Minibinder designs against PqqD

The target was coenzyme PQQ synthesis protein D (PqqD) from Cyanophyceae.

Target sequence: MTSSLKLQIPDHIVYQDIDGELVLLDLNQGVYYGLKDVGKRCWELIAENHDRAGIIEAVAQEYDVSPELLISDLDALFADFTSKGLVTIAE

Starting minibinder: SIIQEFDTKQEAVDEVFKKIKEAKKLGLSMRMKLNANPDLKDDELALTVRFYYEDDDDDDERLVVEANLSYDKKKGKIIMRTDLYYN

Backbone model:
Amino acid sequence: MTSSLKLQIPDHIVYQDIDGELVLLDLNQGVYYGLKDVGKRCWELIAENHDRAGIIEAVAQEYDVSPELLISDLDALFADFTSKGLVTIAE
Amino acid sequence: SIIQEFDTKQEAVDEVFKKIKEAKKLGLSMRMKLNANPDLKDDELALTVRFYYEDDDDDDERLVVEANLSYDKKKGKIIMRTDLYYN
Repeated sequence: MTSSLKLQIPDHIVYQDIDGELVLLDLNQGVYYGLKDVGKRCWELIAENHDRAGIIEAVAQEYDVSPELLISDLDALFADFTSKGLVTIAE
Repeated sequence: SIIQEFDTKQEAVDEVFKKIKEAKKLGLSMRMKLNANPDLKDDELALTVRFYYEDDDDDDERLVVEANLSYDKKKGKIIMRTDLYYN
């Protein structure tokens, strides 16, 4: 069930990498965010249509973090993106 | 004022990001807000982006650049008006 969880970026969220920071603009709410490091990488993987399992796997291989802490942190990050309206659940 | 016209939302967004990159190089801070226009369609853009010089003590913000984006229904184009307040 959750292994097929997939997030998608609404059309009104635009983003670009500016000098190593991913800048997100919410054109509907008129707010912006910056992402670096793991948050930036997660966003990029979401934008490349990876599902939750794929994102967790990729980040686990790329960063030196225990698997238990990683899963908890990434699920919190996905929830934060969703609560801010930056992504929606496609499932 | 500098006036730029765009045929598509993507072109206008690209210019906004260009301004953000330039402002970041200059150490400016950014504020963004939606312009009040509830009738805009999804592929139209209406917003204002402002870039400020901030003193380290936080009490002294000075507007440097303002980019206002609006939709010109007659032309069917997004118009960006950029005003410079400090050189």

All structures and binding outcomes here were computed, and none was measured in an experiment.

1. K21L+K24Y+L34I+L47E made the starting design much less likely to bind, by the model. Binder Lys24 had formed a salt bridge with target Glu21 and a hydrogen bond to the target's Ile18 backbone, while binder Lys21 lay against Ile18. Binder Leu34 had met target Asn28 and Gln29, and binder Leu47 had grazed target Leu27. No reliable complex emerged, so the cause was unclear.

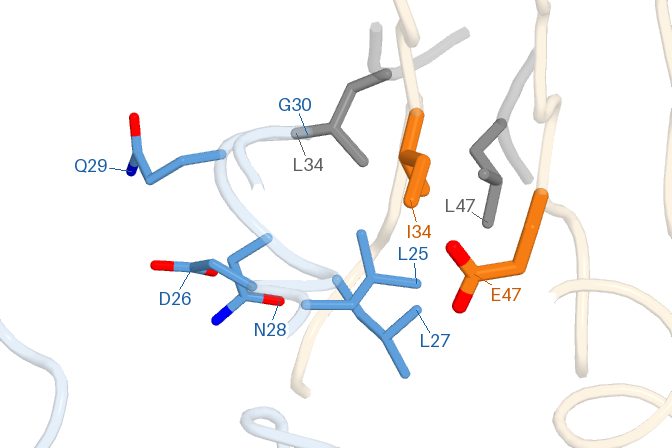
L34I+L47E near target Leu25 through Gly30, with old side chains gray, new ones orange and target residues blue. Throughout, dashed lines are the polar contacts of just the one model drawn; the description keeps to bonds found in a majority of the models.

2. M32S+L34P gave a far poorer predicted binder. Binder Met32 had reached from the second strand to target Leu25, Gly30, Val31 and Tyr32, but the shorter serine kept only Val31 and Tyr32. Binder Pro34 made no lasting contact, and binder Ile20 lost target Leu25. Hydrophobic contact was given up without replacement, which probably mattered.

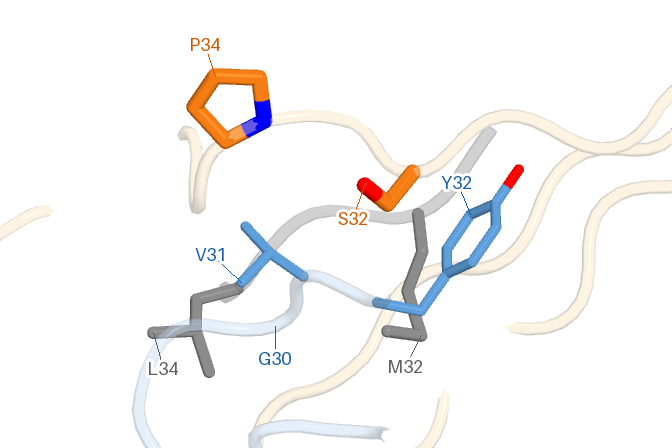
M32S+L34P near target Gly30, Val31 and Tyr32, with the old binder laid onto the new pose.

3. With I20Y+K21F+L34Y+L45W, binding became far less likely, by the model. Aromatic rings replaced the binder's Ile20 and Lys21, both against target Ile18, its Leu34, beside target Asn28 and Gln29, and its Leu45, on target Leu27. The added bulk may not have fitted, but there was no dependable pose to inspect.

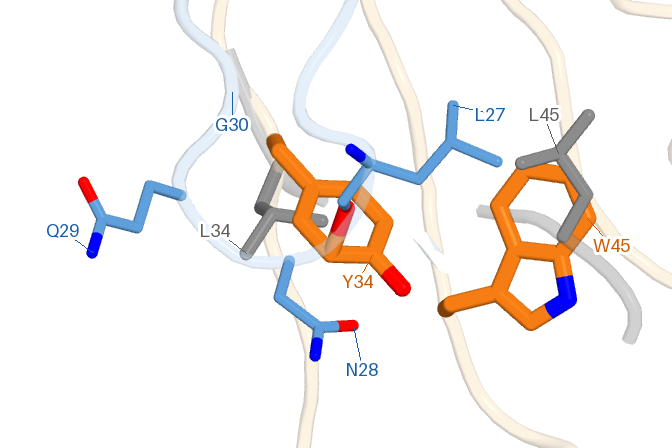
L34Y+L45W near target Leu27, Asn28, Gln29 and Gly30.

4. K9M+F17M+K24S+L45A was a much poorer predicted binder, with no trustworthy pose. Binder Phe17, on the first helix, had covered target Val14, Tyr15, Gln16, Val23 and Leu25, a patch that methionine might fill less well than a flat ring. The binder also gave up the Lys24 charge and changed Lys9 and Leu45, both by target Leu27.

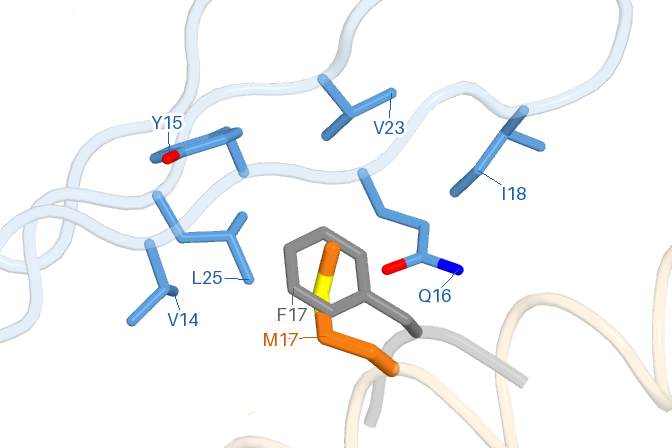
F17M near target Val14, Tyr15, Gln16, Ile18, Val23 and Leu25.

5. M30L+M32S+L34K+L40E sharply lowered the modelled likelihood of binding. Binder Leu30 still touched target Tyr32 but lacked Met30's backbone hydrogen bond to it. The binder's Ser32 and Lys34 only skimmed the target, and its Glu40 stayed clear. Binder Phe17 and Ile20 both lost target Leu25, suggesting a looser interface overall.

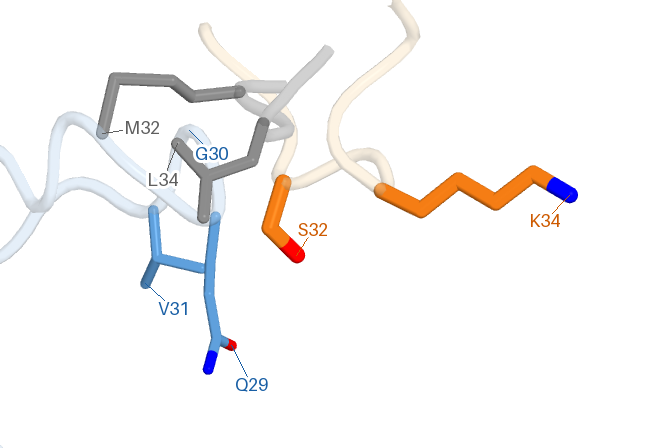
M32S+L34K near target Gln29, Gly30 and Val31, with the old binder laid onto the new pose.

6. M30Y+M32N produced a much poorer predicted binder. Binder Tyr30 gained a hydrogen bond to target Glu21, and binder Asn32 formed hydrogen bonds with target Tyr32. However, Asn32 lacked methionine's contacts with target Leu25 and Gly30, and the new polar bonds apparently did not compensate.

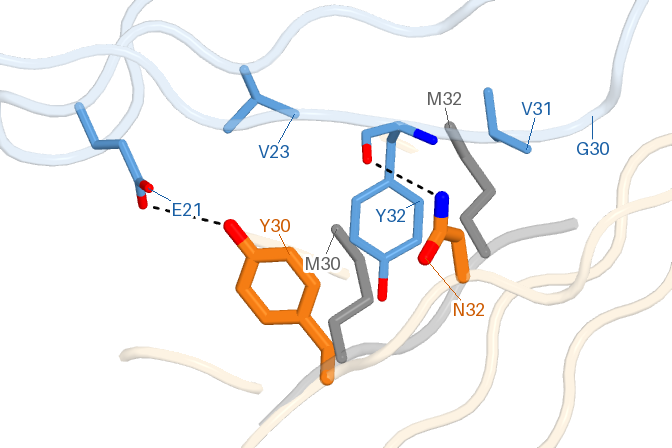
M30Y+M32N near target Glu21, Val23, Gly30, Val31 and Tyr32, with the old binder laid onto the new pose.

7. V16M+V49L was a better predicted binder and replaced the starting design as the template. Binder Val16 had grazed target Leu25, and the longer methionine also brushed target Leu27, placing a nonpolar chain near both leucines. Binder position 49, in the third strand, had no steady target contact before or after. These small differences did not clearly explain the gain.

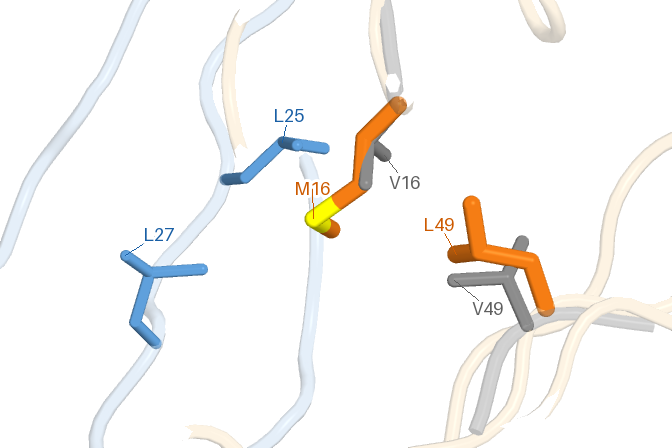
V16M+V49L near target Leu25 and Leu27.

8. M16E+K33L was far less likely to bind than the new template, by the model. Binder Glu16 lost the light contact with target Leu27 and put a charge beside target Leu25, plausibly a poor match. Binder Leu33 grazed target Gly30 as lysine had. Elsewhere, binder Leu34 lost target Asn28, and binder Met32 picked up target Val31.

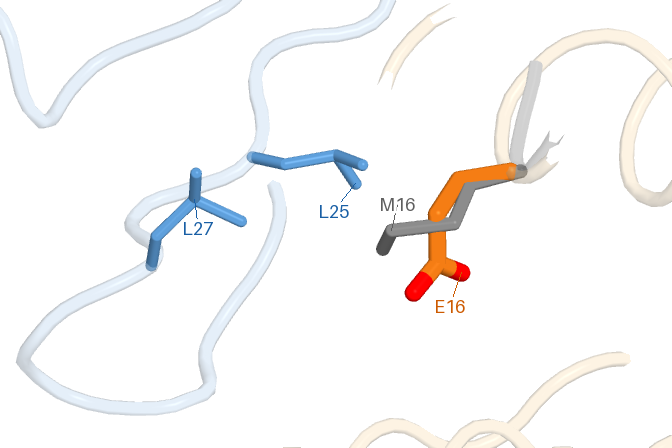
M16E near target Leu25 and Leu27.

9. A far poorer predicted binder came from I20P+L45V. Binder Ile20 had rested on target Ile18 and Leu25, and binder Leu45 on target Leu27. Neither replacement held any contact, and the binder docked differently. Proline lacks the backbone NH that a helix needs, so it may also have distorted the first helix.

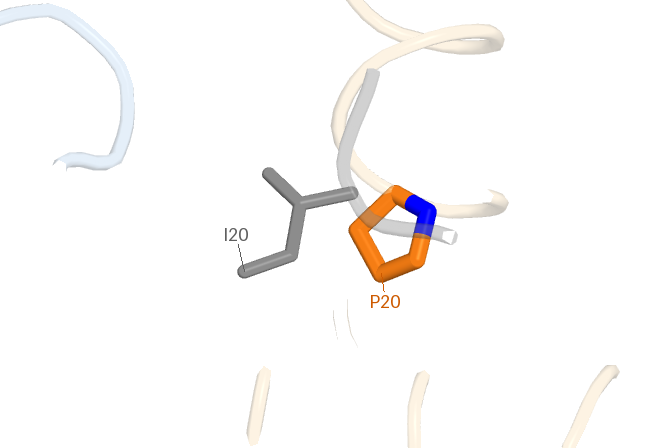
I20P, with the old binder laid onto the new pose and no target residue close enough to draw.

10. M16W+F17K+R31H+L34A left the binder much less likely to bind, by the model, and without a credible pose. Lysine in place of binder Phe17 brought a charge to a largely hydrophobic patch, one possible cause. The binder also gained bulk at position 16, lost it at 34 and changed Arg31, which had only grazed target Tyr32.

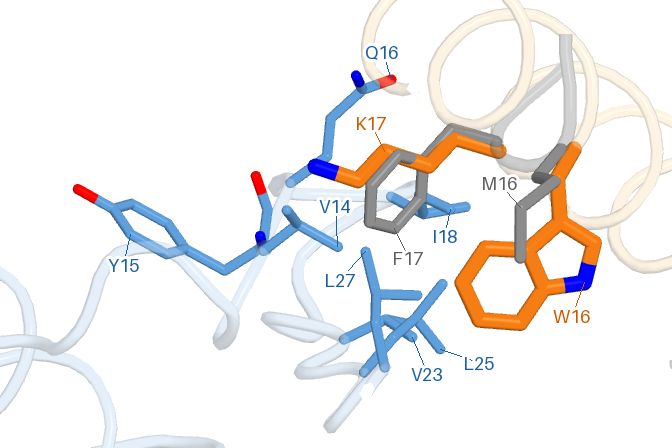
M16W+F17K laid onto the earlier design's pose, near target Val14, Tyr15, Gln16, Ile18, Val23, Leu25 and Leu27.

11. K9A+F17K+K24N+L34Y was a far poorer predicted binder, and no pose was reliable. The binder again lost the Phe17 ring, this time along with the Lys24 charge opposite target Glu21. Its positions 9 and 34, beside the target's Leu27 to Gln29 loop, changed too, so no single substitution could be blamed.

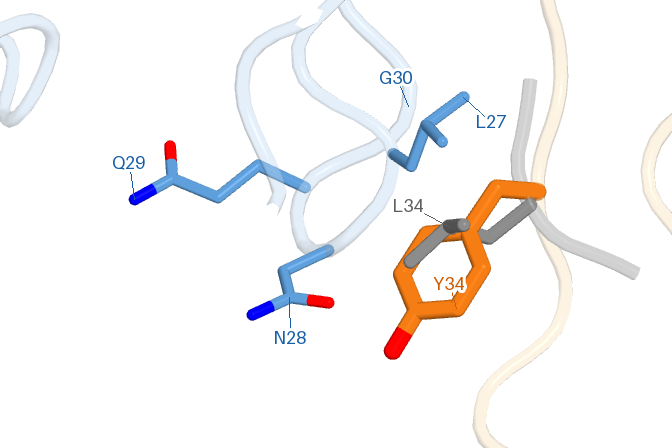
L34Y laid onto the earlier design's pose, near target Leu27 through Gly30.

12. I3E+L34V left the modelled likelihood of binding about unchanged, and the template stayed. Binder position 3 had no steady target contact in either form. Binder Val34 kept target Gly30 but lost Asn28 and Gln29, while binder Met32 gained target Val31. Leucine's reach to the target loop therefore seemed dispensable.

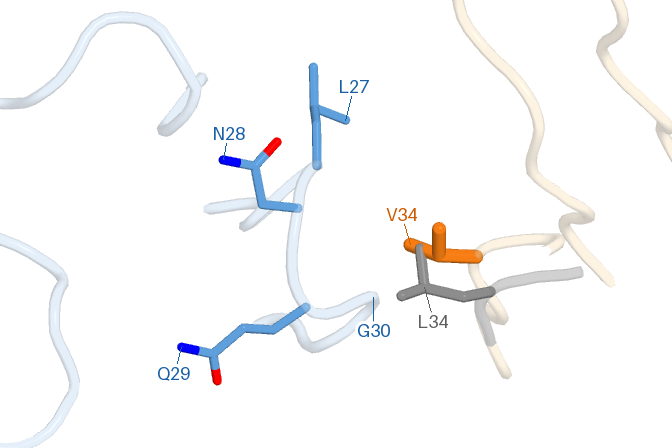
L34V near target Leu27 through Gly30.

13. K24H+L34H was a comparable predicted binder and was not carried forward. Binder His24 gave up the salt bridge to target Glu21, but lay against target Ile18 and Asp19 and hydrogen-bonded to Asp19. Binder His34 bonded to the target's Asn28 backbone, and binder Leu47 settled on target Leu27. The new contacts may have offset those lost.

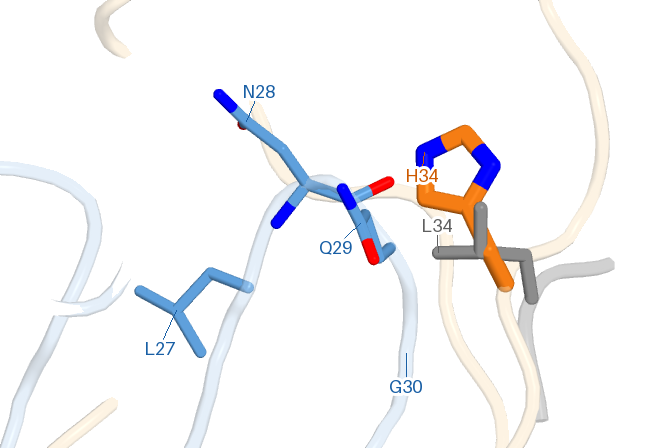
L34H near target Leu27 through Gly30.

14. K9R+M30I+M32S+L34P was more likely to bind, by the model, and became the template. The pose shifted, and binder Arg9 rested on target Leu27, which lysine had only grazed. Binder Ser32 left target Leu25 and Gly30 but met Val31 and hydrogen-bonded to the Tyr32 backbone. Binder Pro34 moved onto target Val31. Binder Ile20 spread to target Val23 and Tyr32, and binder Asn35 bonded to the target's Asn28 backbone. The binder's Ile30 and Lys24 lacked the earlier hydrogen bonds to target Tyr32 and Ile18, respectively. Since M32S+L34P had fared badly in design 2, its effect seemed to depend on the accompanying substitutions, including those from design 7.

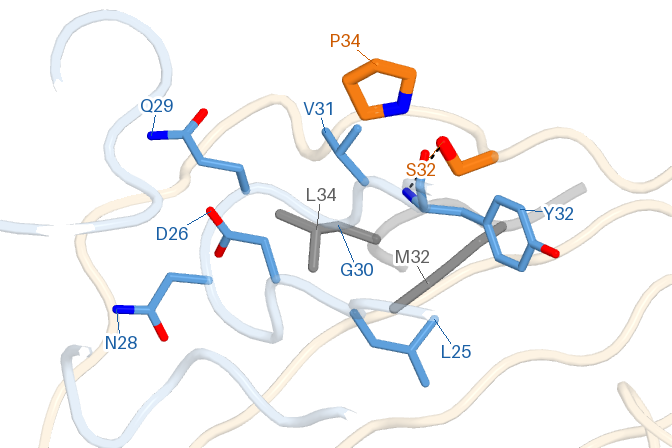
M32S+L34P near target Leu25, Asp26 and Asn28 through Tyr32.

15. I30F+L40N+A46G+K75T gave a much poorer predicted binder than this template. Binder Phe30 still met target Tyr32, but binder Ile20 and Leu49 lost it, perhaps displaced by the larger ring. Binder Asn40 lacked leucine's contact with target Asn28, and binder Pro38 left target Gln29. Binder Gly46 kept the backbone hydrogen bond to target Leu27, and binder position 75 remained off the interface.

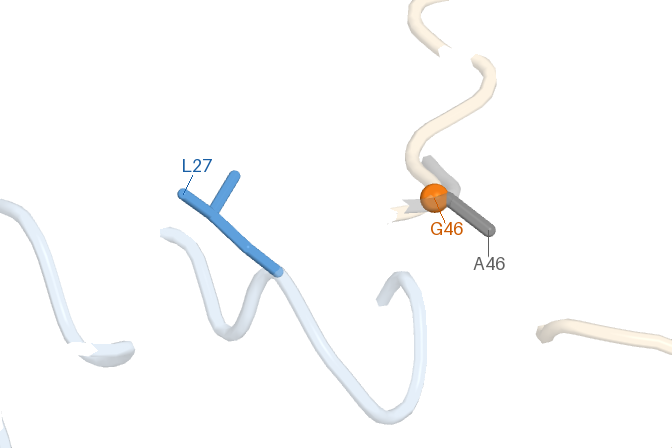
A46G near target Leu27.

16. By the model, F17H+I20M+K33H+N35H was far less likely to bind. Binder His17, more polar than phenylalanine, touched only target Gln16 and Ile18, abandoning Val14, Tyr15, Val23 and Leu25. Binder Met20 lost target Ile18, and binder His33 still only grazed target Gly30. Binder His35 kept its backbone bond to target Gln29 but lost the bond to Asn28. The binder's Pro38, Leu40 and Leu49 also lost contacts, suggesting widespread loosening.

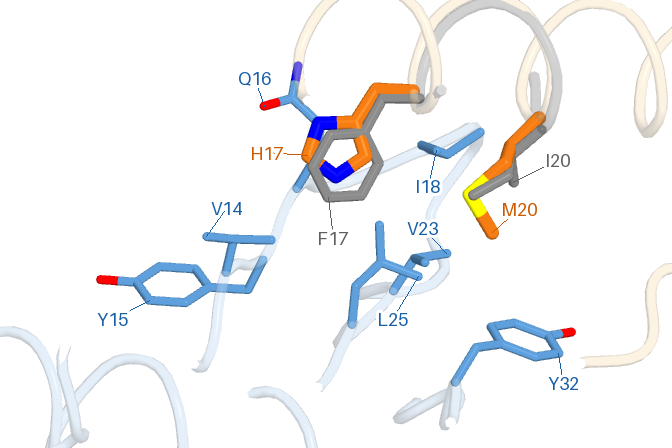
F17H+I20M near target Val14, Tyr15, Gln16, Ile18, Val23, Leu25 and Tyr32.

17. E44A+L47Y made a much poorer predicted binder. Binder Tyr47 extended leucine's contacts with target Leu25 and Gly30 to Asp26, Leu27 and Val31, and hydrogen-bonded to the Val31 backbone. However, binder Ala46 lost its backbone bond to target Leu27, and the binder's Leu40 and position 44 lost target Asn28. The ring may have wedged the two loops apart.

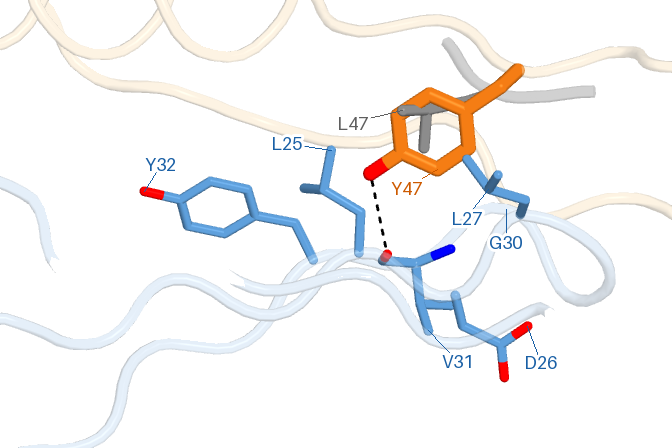
L47Y near target Leu25, Asp26, Leu27, Gly30, Val31 and Tyr32.

18. K21L+I30V+P34M+L45F was less likely to bind, by the model. The new binder residues kept their predecessors' partners, namely target Ile18, Tyr32, Val31 and Leu27, in that order. Binder Arg9 gained a salt bridge with target Asp11, while binder Ile20 lost target Ile18. The contacts offered little explanation beyond that loss.

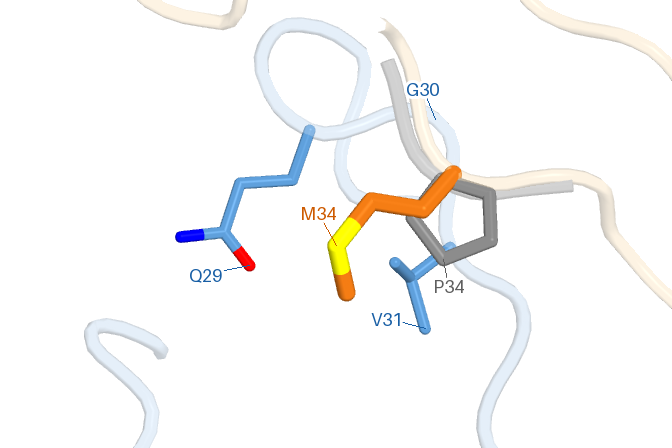
P34M near target Gln29, Gly30 and Val31.

Design 14 was the best overall, carrying K9R+V16M+M30I+M32S+L34P+V49L. It was a far better predicted binder than the start, and its interface was modelled with confidence.

Final sequence: SIIQEFDTRQEAVDEMFKKIKEAKKLGLSIRSKPNANPDLKDDELALTLRFYYEDDDDDDERLVVEANLSYDKKKGKIIMRTDLYYN

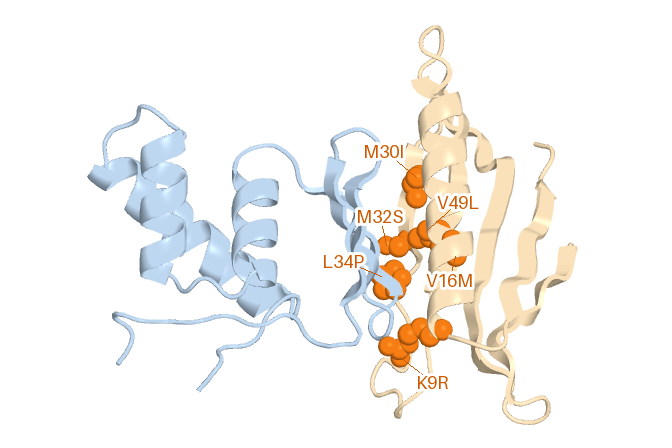
The final complex, with the target pale blue, the binder pale orange and side chains that differ from the start as orange spheres.

The predictions favored hydrophobic cover of the target's strands. Binder Phe17 spanned target Val14 through Gln16, Val23 and Leu25, while binder Ile20 covered target Ile18, Val23, Leu25 and Tyr32. Every design that replaced either was a much poorer predicted binder, although other substitutions always came along. The binder's aliphatic Ile30, Leu47 and Leu49 added contacts around target Leu25 and Tyr32, and its compact Ser32 and Pro34 suited target Val31 in the shifted pose.

At the target's Leu27 to Gln29 loop, the predictions favored hydrogen bonds to the backbone from binder Asn35 and Ala46, flanked by contacts from binder Arg9, Pro38, Leu40 and Leu45. Binder position 24 accepted lysine or histidine facing the target's acidic Glu21 or Asp19. They argued against charges at binder positions 16 and 17, proline at 20, and aromatic rings at 30 or 47, where losses elsewhere appeared to outweigh any new contacts.